# Substitutions in a minibinder against a thioredoxin-like protein

The target was a bacterial thioredoxin-like fold domain-containing protein.

Target sequence: MLTIKILGPGCPNCRQLEQLTLKAVDELGVEAEVSKLTDPLQCVEHEVMATPGLVIDDKTVCSGRVPSLSELKDLINAAFVAR

Starting minibinder sequence: SDQLARVRRIFQRIQQGDDAEAHRLAYRLVKENGLSRREAYELIKEFLRRYMRENGVAIGDESEPADRFLDRLLPILQKLMIAFFDAVEAVRNQ

This is the structural model for those sequences.
């Protein structure tokens, strides 16, 4: 099961990333736990210096932008395969 | 501590848009204390914990005031991290 964390303060971009990530997980059919974290210490710990941040299995894969659904599927699938 | 007060001053310079002074102050702090990248990171974490407490924002607070505070904080924090990591690299290259 993948652990996916969306780091950010709940801004519109953070909400968009959450929605697209949930959609990507659903369309891929992978087993994942998606959570949203607003703690700036976790942003610092994951080197997310611009929100939103996307962290999959403790690796920061995107920061400061909202990837397309297609890109999100690629990022999630790559992490799933690397397991 | 004295180091935390100096981090606060650097943070304030970034808030004021004086990135150049923030970098100079970060360089001096890193050089005077021989801070490694890890030590600079830990110092920033200690400052941030204190700063959030002073502003009444708890970790995990999803209220609108906390949300707005964090939205303002992270760009400034990014600049703070850059200033310190640049400083660590500059001191290493002397």
């Amino acid at each position: 099961m993948l652990t996916i964390k969306i780091l950010g303060p709940g801004c519109p971009n953070c909400r968009q990333l959450e929605q697209l990530t949930l959609k990507a997980v659903d369309e891929l059919g992978v087993e994942a736990e998606v959570s949203k974290l607003t703690d700036p210490l976790q942003c610092v710990e994951h080197e997310v210096m611009a929100t939103p941040g996307l962290v999959i299995d403790d690796k920061t894969v995107c920061s400061g932008r909202v990837p397309s659904l297609s890109e999100l599927k690629d990022l999630i699938n790559a992490a799933f395969v690397a397991r | 501590s004295d180091q935390l007060a100096r981090v606060r001053r650097i943070f304030q310079r970034i808030q004021q848009g004086d990135d150049a002074e923030a970098h100079r102050l970060a360089y001096r702090l890193v050089k005077e204390n021989g801070l490694s990248r890890r030590e600079a990171y830990e110092l920033i974490k200690e400052f941030l914990r204190r700063y959030m407490r002073e502003n009444g924002v708890a970790i995990g607070d999803e209220s609108e005031p906390a949300d707005r505070f964090l939205d303002r904080l992270l760009p400034i924090l990014q600049k703070l991290m850059i200033a310190f990591f640049d400083a660590v690299e500059a001191v290493r290259n002397q």

All structures and effects came from comparing computational predictions, and none was measured.

## D71M

The substitution D71M, in binder helix 4, was expected to help. The starting design could not be placed reliably on the target, whereas this mutant could, with Met71 grazing target Thr51. So light a contact explained little, though removing a charge near the interface may have mattered. The mutant became the parent sequence, the one to which further substitutions were added and compared.

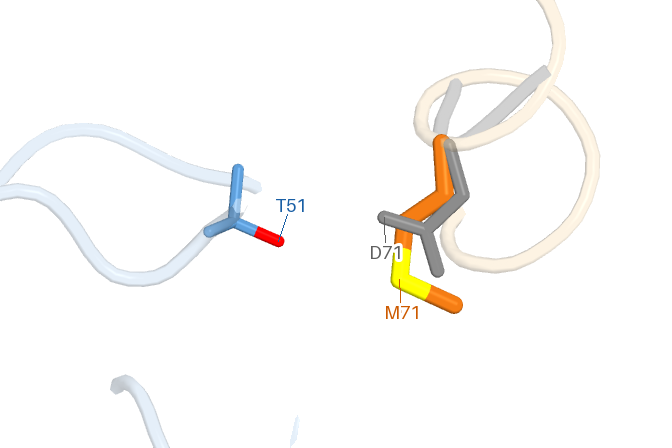
D71M beside target Thr51, with the old binder overlaid on the new pose, the old side chain gray, the new one orange and target residues blue. Here and below, any dashes link polar atoms that lie close in one sampled model; the description keeps to bonds found in a majority of the models.

## L77F

Predicted binding was weaker with L77F, in helix 4. Leu77 had rested against target Pro40, Leu41 and Val44, and the mutant had no reliable pose. The larger ring probably fitted this hydrophobic patch poorly, and leucine stayed.

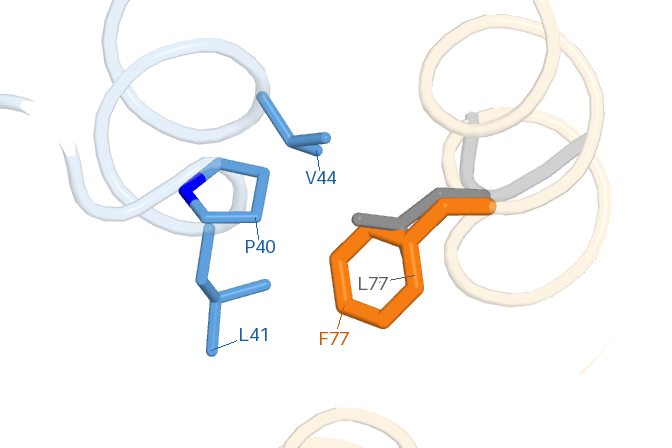
L77F overlaid on the parent's pose, with target Pro40, Leu41 and Val44.

## E62Q, D67I and M81F

Together, E62Q, D67I and M81F were expected to hurt. Glu62, in a binder loop, had touched target Gly10 and formed salt bridges with target Arg15 and Lys36. In helix 4, Asp67 had met target Pro9, and Met81 had met target Leu41 and Val44. The mutant lacked a dependable pose and was dropped, with no single substitution identifiable as the cause.

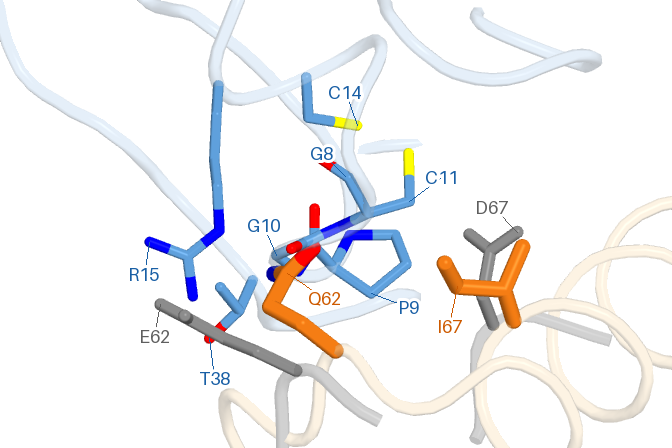
E62Q and D67I overlaid on the parent's pose, near target Pro9, Gly10 and Arg15.

## L48R

L48R, in helix 3, made predicted binding much weaker. Leu48 had packed against target Pro40 and Leu41, and with arginine the binder could no longer be placed with confidence. Burying a charge against these nonpolar residues was probably costly. The parent sequence was retained.

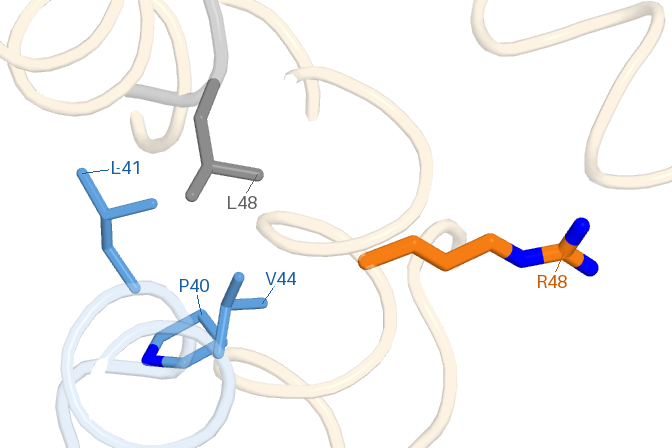
L48R overlaid on the parent's pose, with target Pro40, Leu41 and Val44.

## Y41I

Predicted binding was much stronger with Y41I, in helix 3. The binder's Tyr41 had contacted target Leu41 and Glu45, hydrogen-bonding to the latter, while Ile41 lay against target Val44 and Glu47 in a shifted pose.

Binder Arg37 and Arg38 gained salt bridges to target Glu47 and Glu45, respectively, although binder Glu42 also approached the like-charged Glu45. Binder Glu62, Asp67 and Leu74 lost their packing against target Gly10, Pro9 and Pro40. The smaller side chain may have let the binder settle more favorably against the target helix. This mutant became the parent sequence.

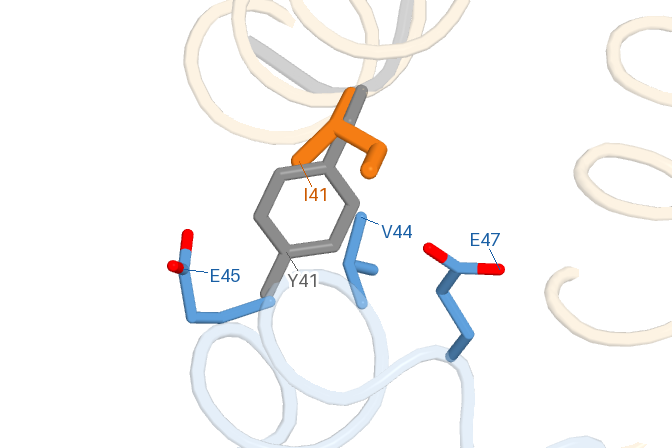
Y41I with the old binder overlaid on the new pose, beside target Val44, Glu45 and Glu47.

## L48I

L48I left predicted binding about the same. Isoleucine covered target Pro40 and Leu41 as leucine had, suggesting that the site accepted either branching pattern at this size. The parent sequence kept leucine.

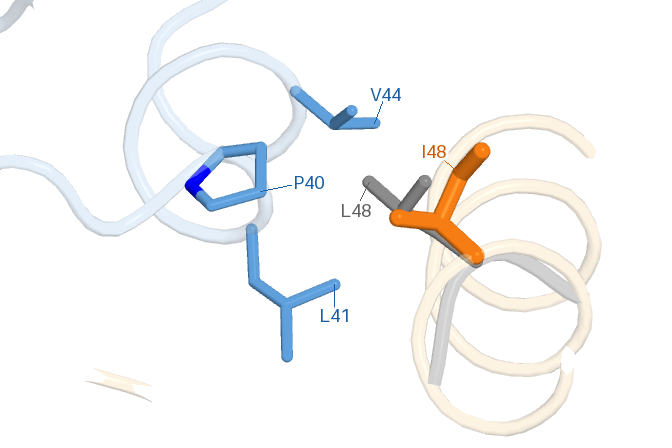
L48I beside target Pro40, Leu41 and Val44.

## K45L

K45L, in helix 3, was expected to hurt badly. Lys45 had lain across target Leu41 and Val44 while forming a salt bridge with target Glu45. Leucine preserved the packing but not the charge pair, which was probably the main loss. Elsewhere, binder Gln78 gained contact with target Ala50, and binder Leu74 left target Thr51. Lysine stayed.

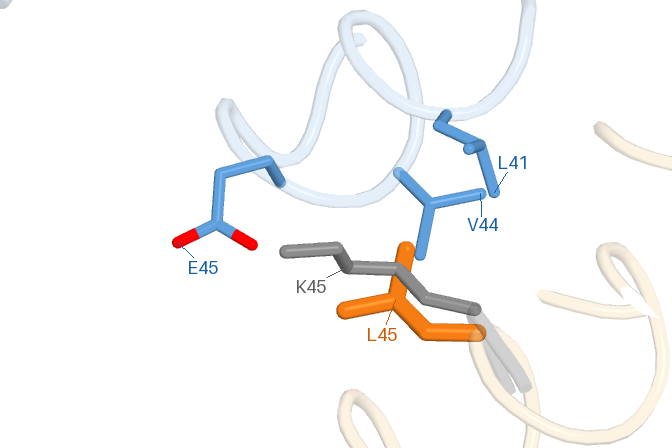
K45L beside target Leu41, Val44 and Glu45.

## F85I

With F85I, in helix 4, predicted binding was weaker. Phe85 had spanned target Glu47 and Met49, but isoleucine reached only Met49. Binder Leu74 and Ile82 also lost packing against target Thr51 and Met49, respectively. The broad ring seemed better suited to covering this target loop and was retained.

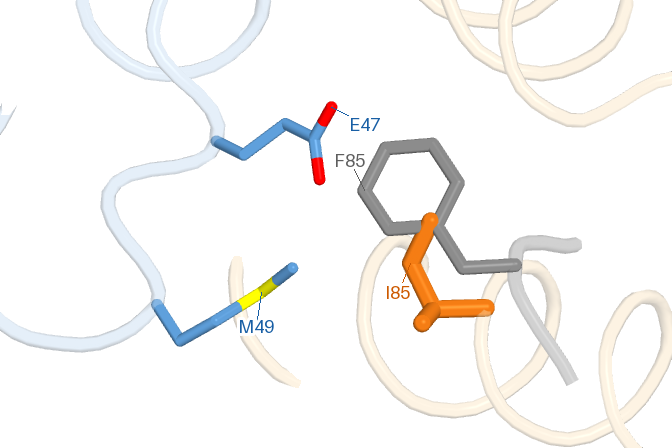
F85I beside target Glu47 and Met49.

## Q78Y

Q78Y, in helix 4, strengthened predicted binding. Gln78 had touched target Met49 and hydrogen-bonded to its backbone. Tyrosine extended along target Val48, Met49, Ala50 and Thr51 and hydrogen-bonded to Thr51, which lost its contact with binder Leu74. A largely nonpolar ring may have suited this loop better than a polar amide. The mutant became the parent sequence.

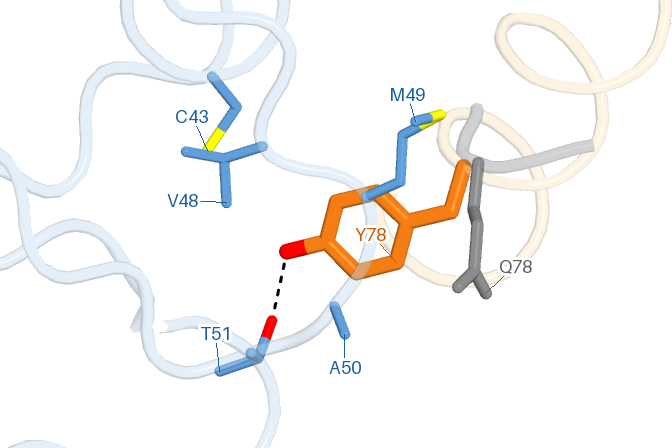
Q78Y beside target Val48, Met49, Ala50 and Thr51.

## E42A

E42A, in helix 3, was expected to make little difference. Glu42 had sat near target Glu45, whereas alanine made no consistent contact. Any repulsion between the acids was apparently minor, and the substitution was not kept.

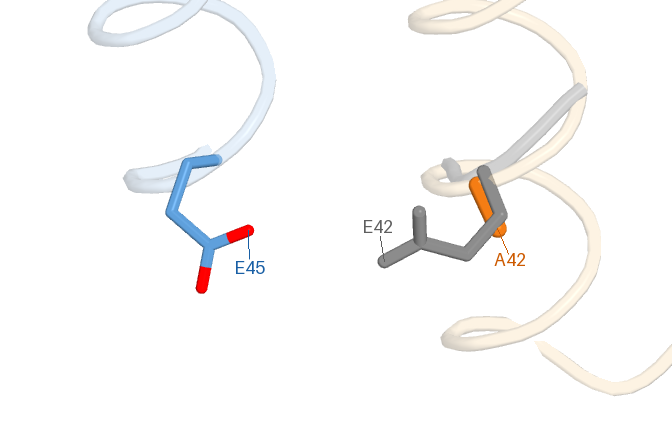
E42A beside target Glu45.

## Y78G

Predicted binding hardly changed with Y78G. Glycine gave up the ring's packing and hydrogen bond and only brushed target Met49, while binder Met81 lost contact with target Glu47. The contacts did not explain this tolerance, but perhaps Q78Y had helped partly by removing glutamine. Tyrosine stayed.

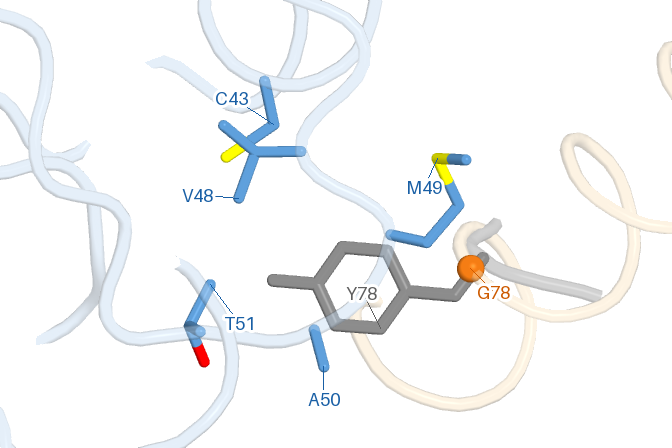
Y78G beside target Val48, Met49, Ala50 and Thr51.

## R38M

R38M, in helix 3, was expected neither to help nor to hurt. Arg38 had formed a salt bridge with target Glu45, and methionine found no lasting partner. That bridge seemed dispensable, possibly because binder Lys45 paired with the same glutamate. The parent sequence was unchanged.

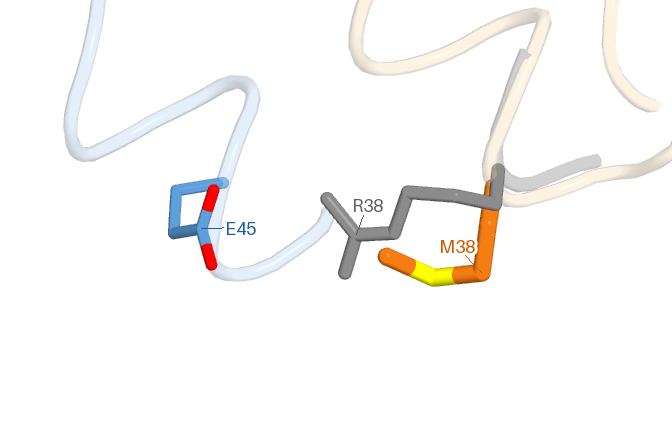
R38M beside target Glu45.

## L48I, D67R and I82R

Combining L48I, D67R and I82R gave stronger predicted binding. Ile48 kept leucine's contacts with target Pro40 and Leu41. In helix 4, Asp67 had hydrogen-bonded to the backbone of target Gly10, whereas Arg67 only skimmed target Pro9 and Gly10. Arg82 packed against target Met49, which Ile82 had scarcely reached, and binder Arg49 lost its packing against target Leu41.

L48I alone had been neutral in an earlier parent, hinting that the arginines contributed, perhaps by adding positive charge near an acidic surface. Neither was tested alone, however. All three substitutions entered the parent sequence.

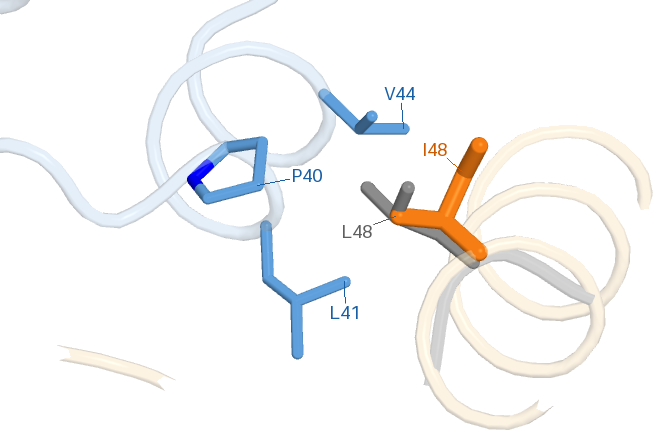
L48I in the triple mutant, beside target Pro40, Leu41 and Val44.

## R49W

R49W, in helix 3, left predicted binding essentially level. Tryptophan leaned on target Leu41, which Arg49 had only grazed. Extra nonpolar contact here apparently added little, and arginine stayed.

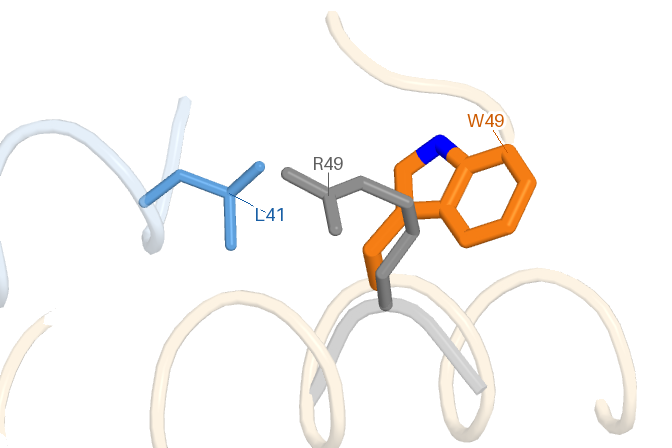
R49W beside target Leu41.

## Y78D

Predicted binding was far weaker with Y78D. Of tyrosine's contacts along the target loop, aspartate kept only Met49, and binder Met81 lost target Glu47. Since glycine had shed similar contacts harmlessly, the likelier cause was a negative charge against a mostly nonpolar loop near target Glu47. The mutant was dropped.

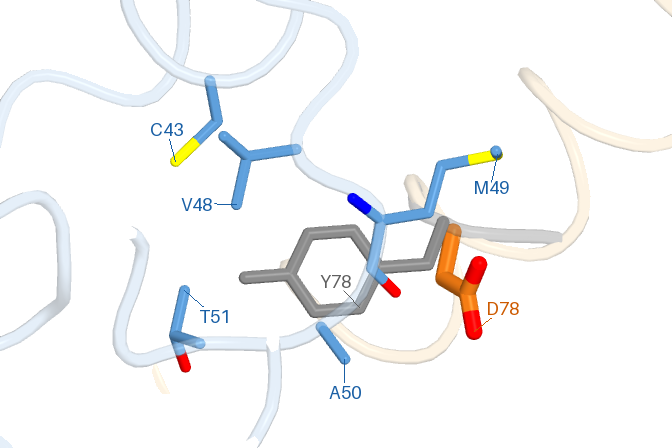
Y78D beside target Val48, Met49, Ala50 and Thr51.

## Y78G in the updated parent sequence

Y78G was again expected to have little effect. Tyrosine's contacts gave way to a faint touch on target Met49, and binder Met81 exchanged target Glu47 for Cys43. This supported the idea that an unsuitable side chain here cost more than having none. The parent sequence kept Tyr78.

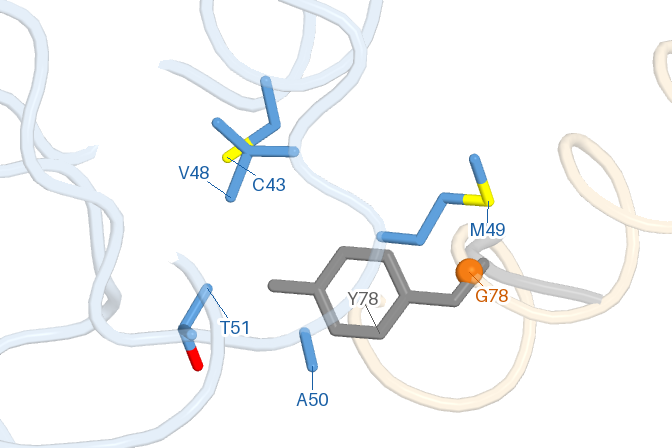
Y78G beside target Cys43 and Val48 through Thr51.

## I44T, I59M and E62L

As a group, I44T, I59M and E62L weakened predicted binding. In helix 3, Thr44 still met target Val44, though with a more polar side chain. In the binder loop, Met59 kept isoleucine's contact with target Leu41 but lost target Asp39, while Leu62, like glutamate, just reached target Thr38. Poorer packing at binder position 44 or 59 was plausible, but the effects could not be separated. None was kept.

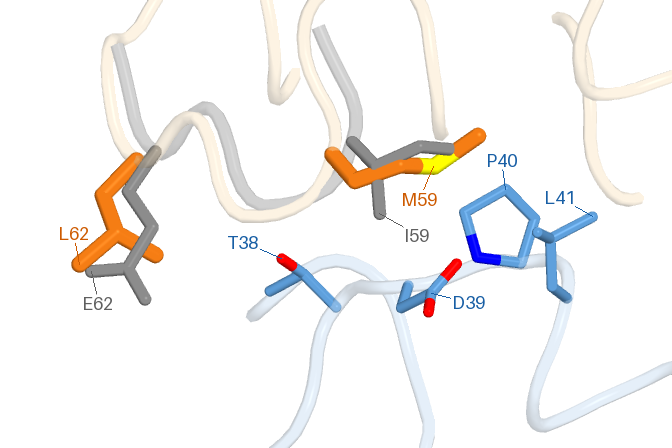
I59M and E62L beside target Thr38, Asp39, Pro40 and Leu41.

## I48F

I48F was expected to hurt severely. Ile48 had nestled against target Pro40 and Leu41, whereas phenylalanine made only glancing contact with Leu41. Binder Arg49 regained packing on that leucine, but binder Tyr78 lost target Val48 and its hydrogen bond to target Thr51. The ring was probably too bulky, disturbing the interface beyond its own site. Isoleucine stayed.

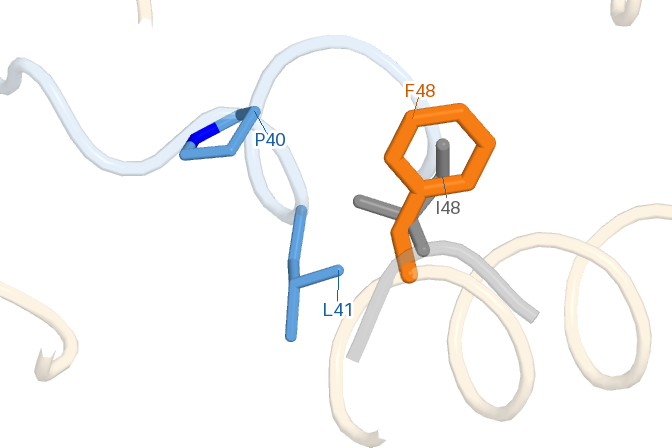
I48F beside target Pro40 and Leu41.

## The final design

The best design carried Y41I, L48I, D67R, D71M, Q78Y and I82R. Its interface was modelled with confidence, and its predicted binding was much stronger than that of the starting design.

Final sequence: SDQLARVRRIFQRIQQGDDAEAHRLAYRLVKENGLSRREAIELIKEFIRRYMRENGVAIGDESEPARRFLMRLLPILYKLMRAFFDAVEAVRNQ

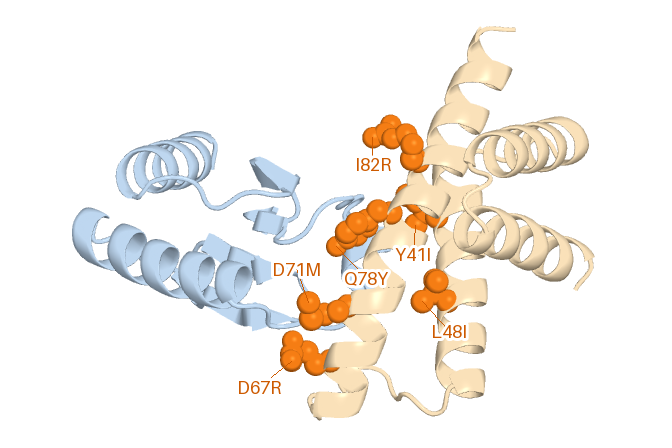
The final complex, with the target pale blue, the binder pale orange and side chains that differ from the start as orange spheres.

## What this target wanted from a binder

The predictions favored medium-sized hydrophobic side chains against the target's helical patch of Pro40, Leu41 and Val44. On the binder, that meant leucine or isoleucine at 48, leucine at 77 and isoleucine rather than tyrosine at 41, with Ile44 and Ile59 adding contacts. Binder Lys45 combined packing on this patch with a salt bridge to target Glu45, whereas the charges at binder positions 38, 42 and 49 could each be removed with little effect.

Along the target loop from Glu47 to Thr51, the predictions favored phenylalanine at binder position 85 and tyrosine or glycine at 78. They also preferred methionine to aspartate at binder position 71, while Arg67 and Arg82 were supported only as part of a combination.

The binder changes to avoid, by these predictions, were arginine at 48, aspartate at 78, phenylalanine at 48 or 77, and trading Lys45 for leucine or Phe85 for isoleucine.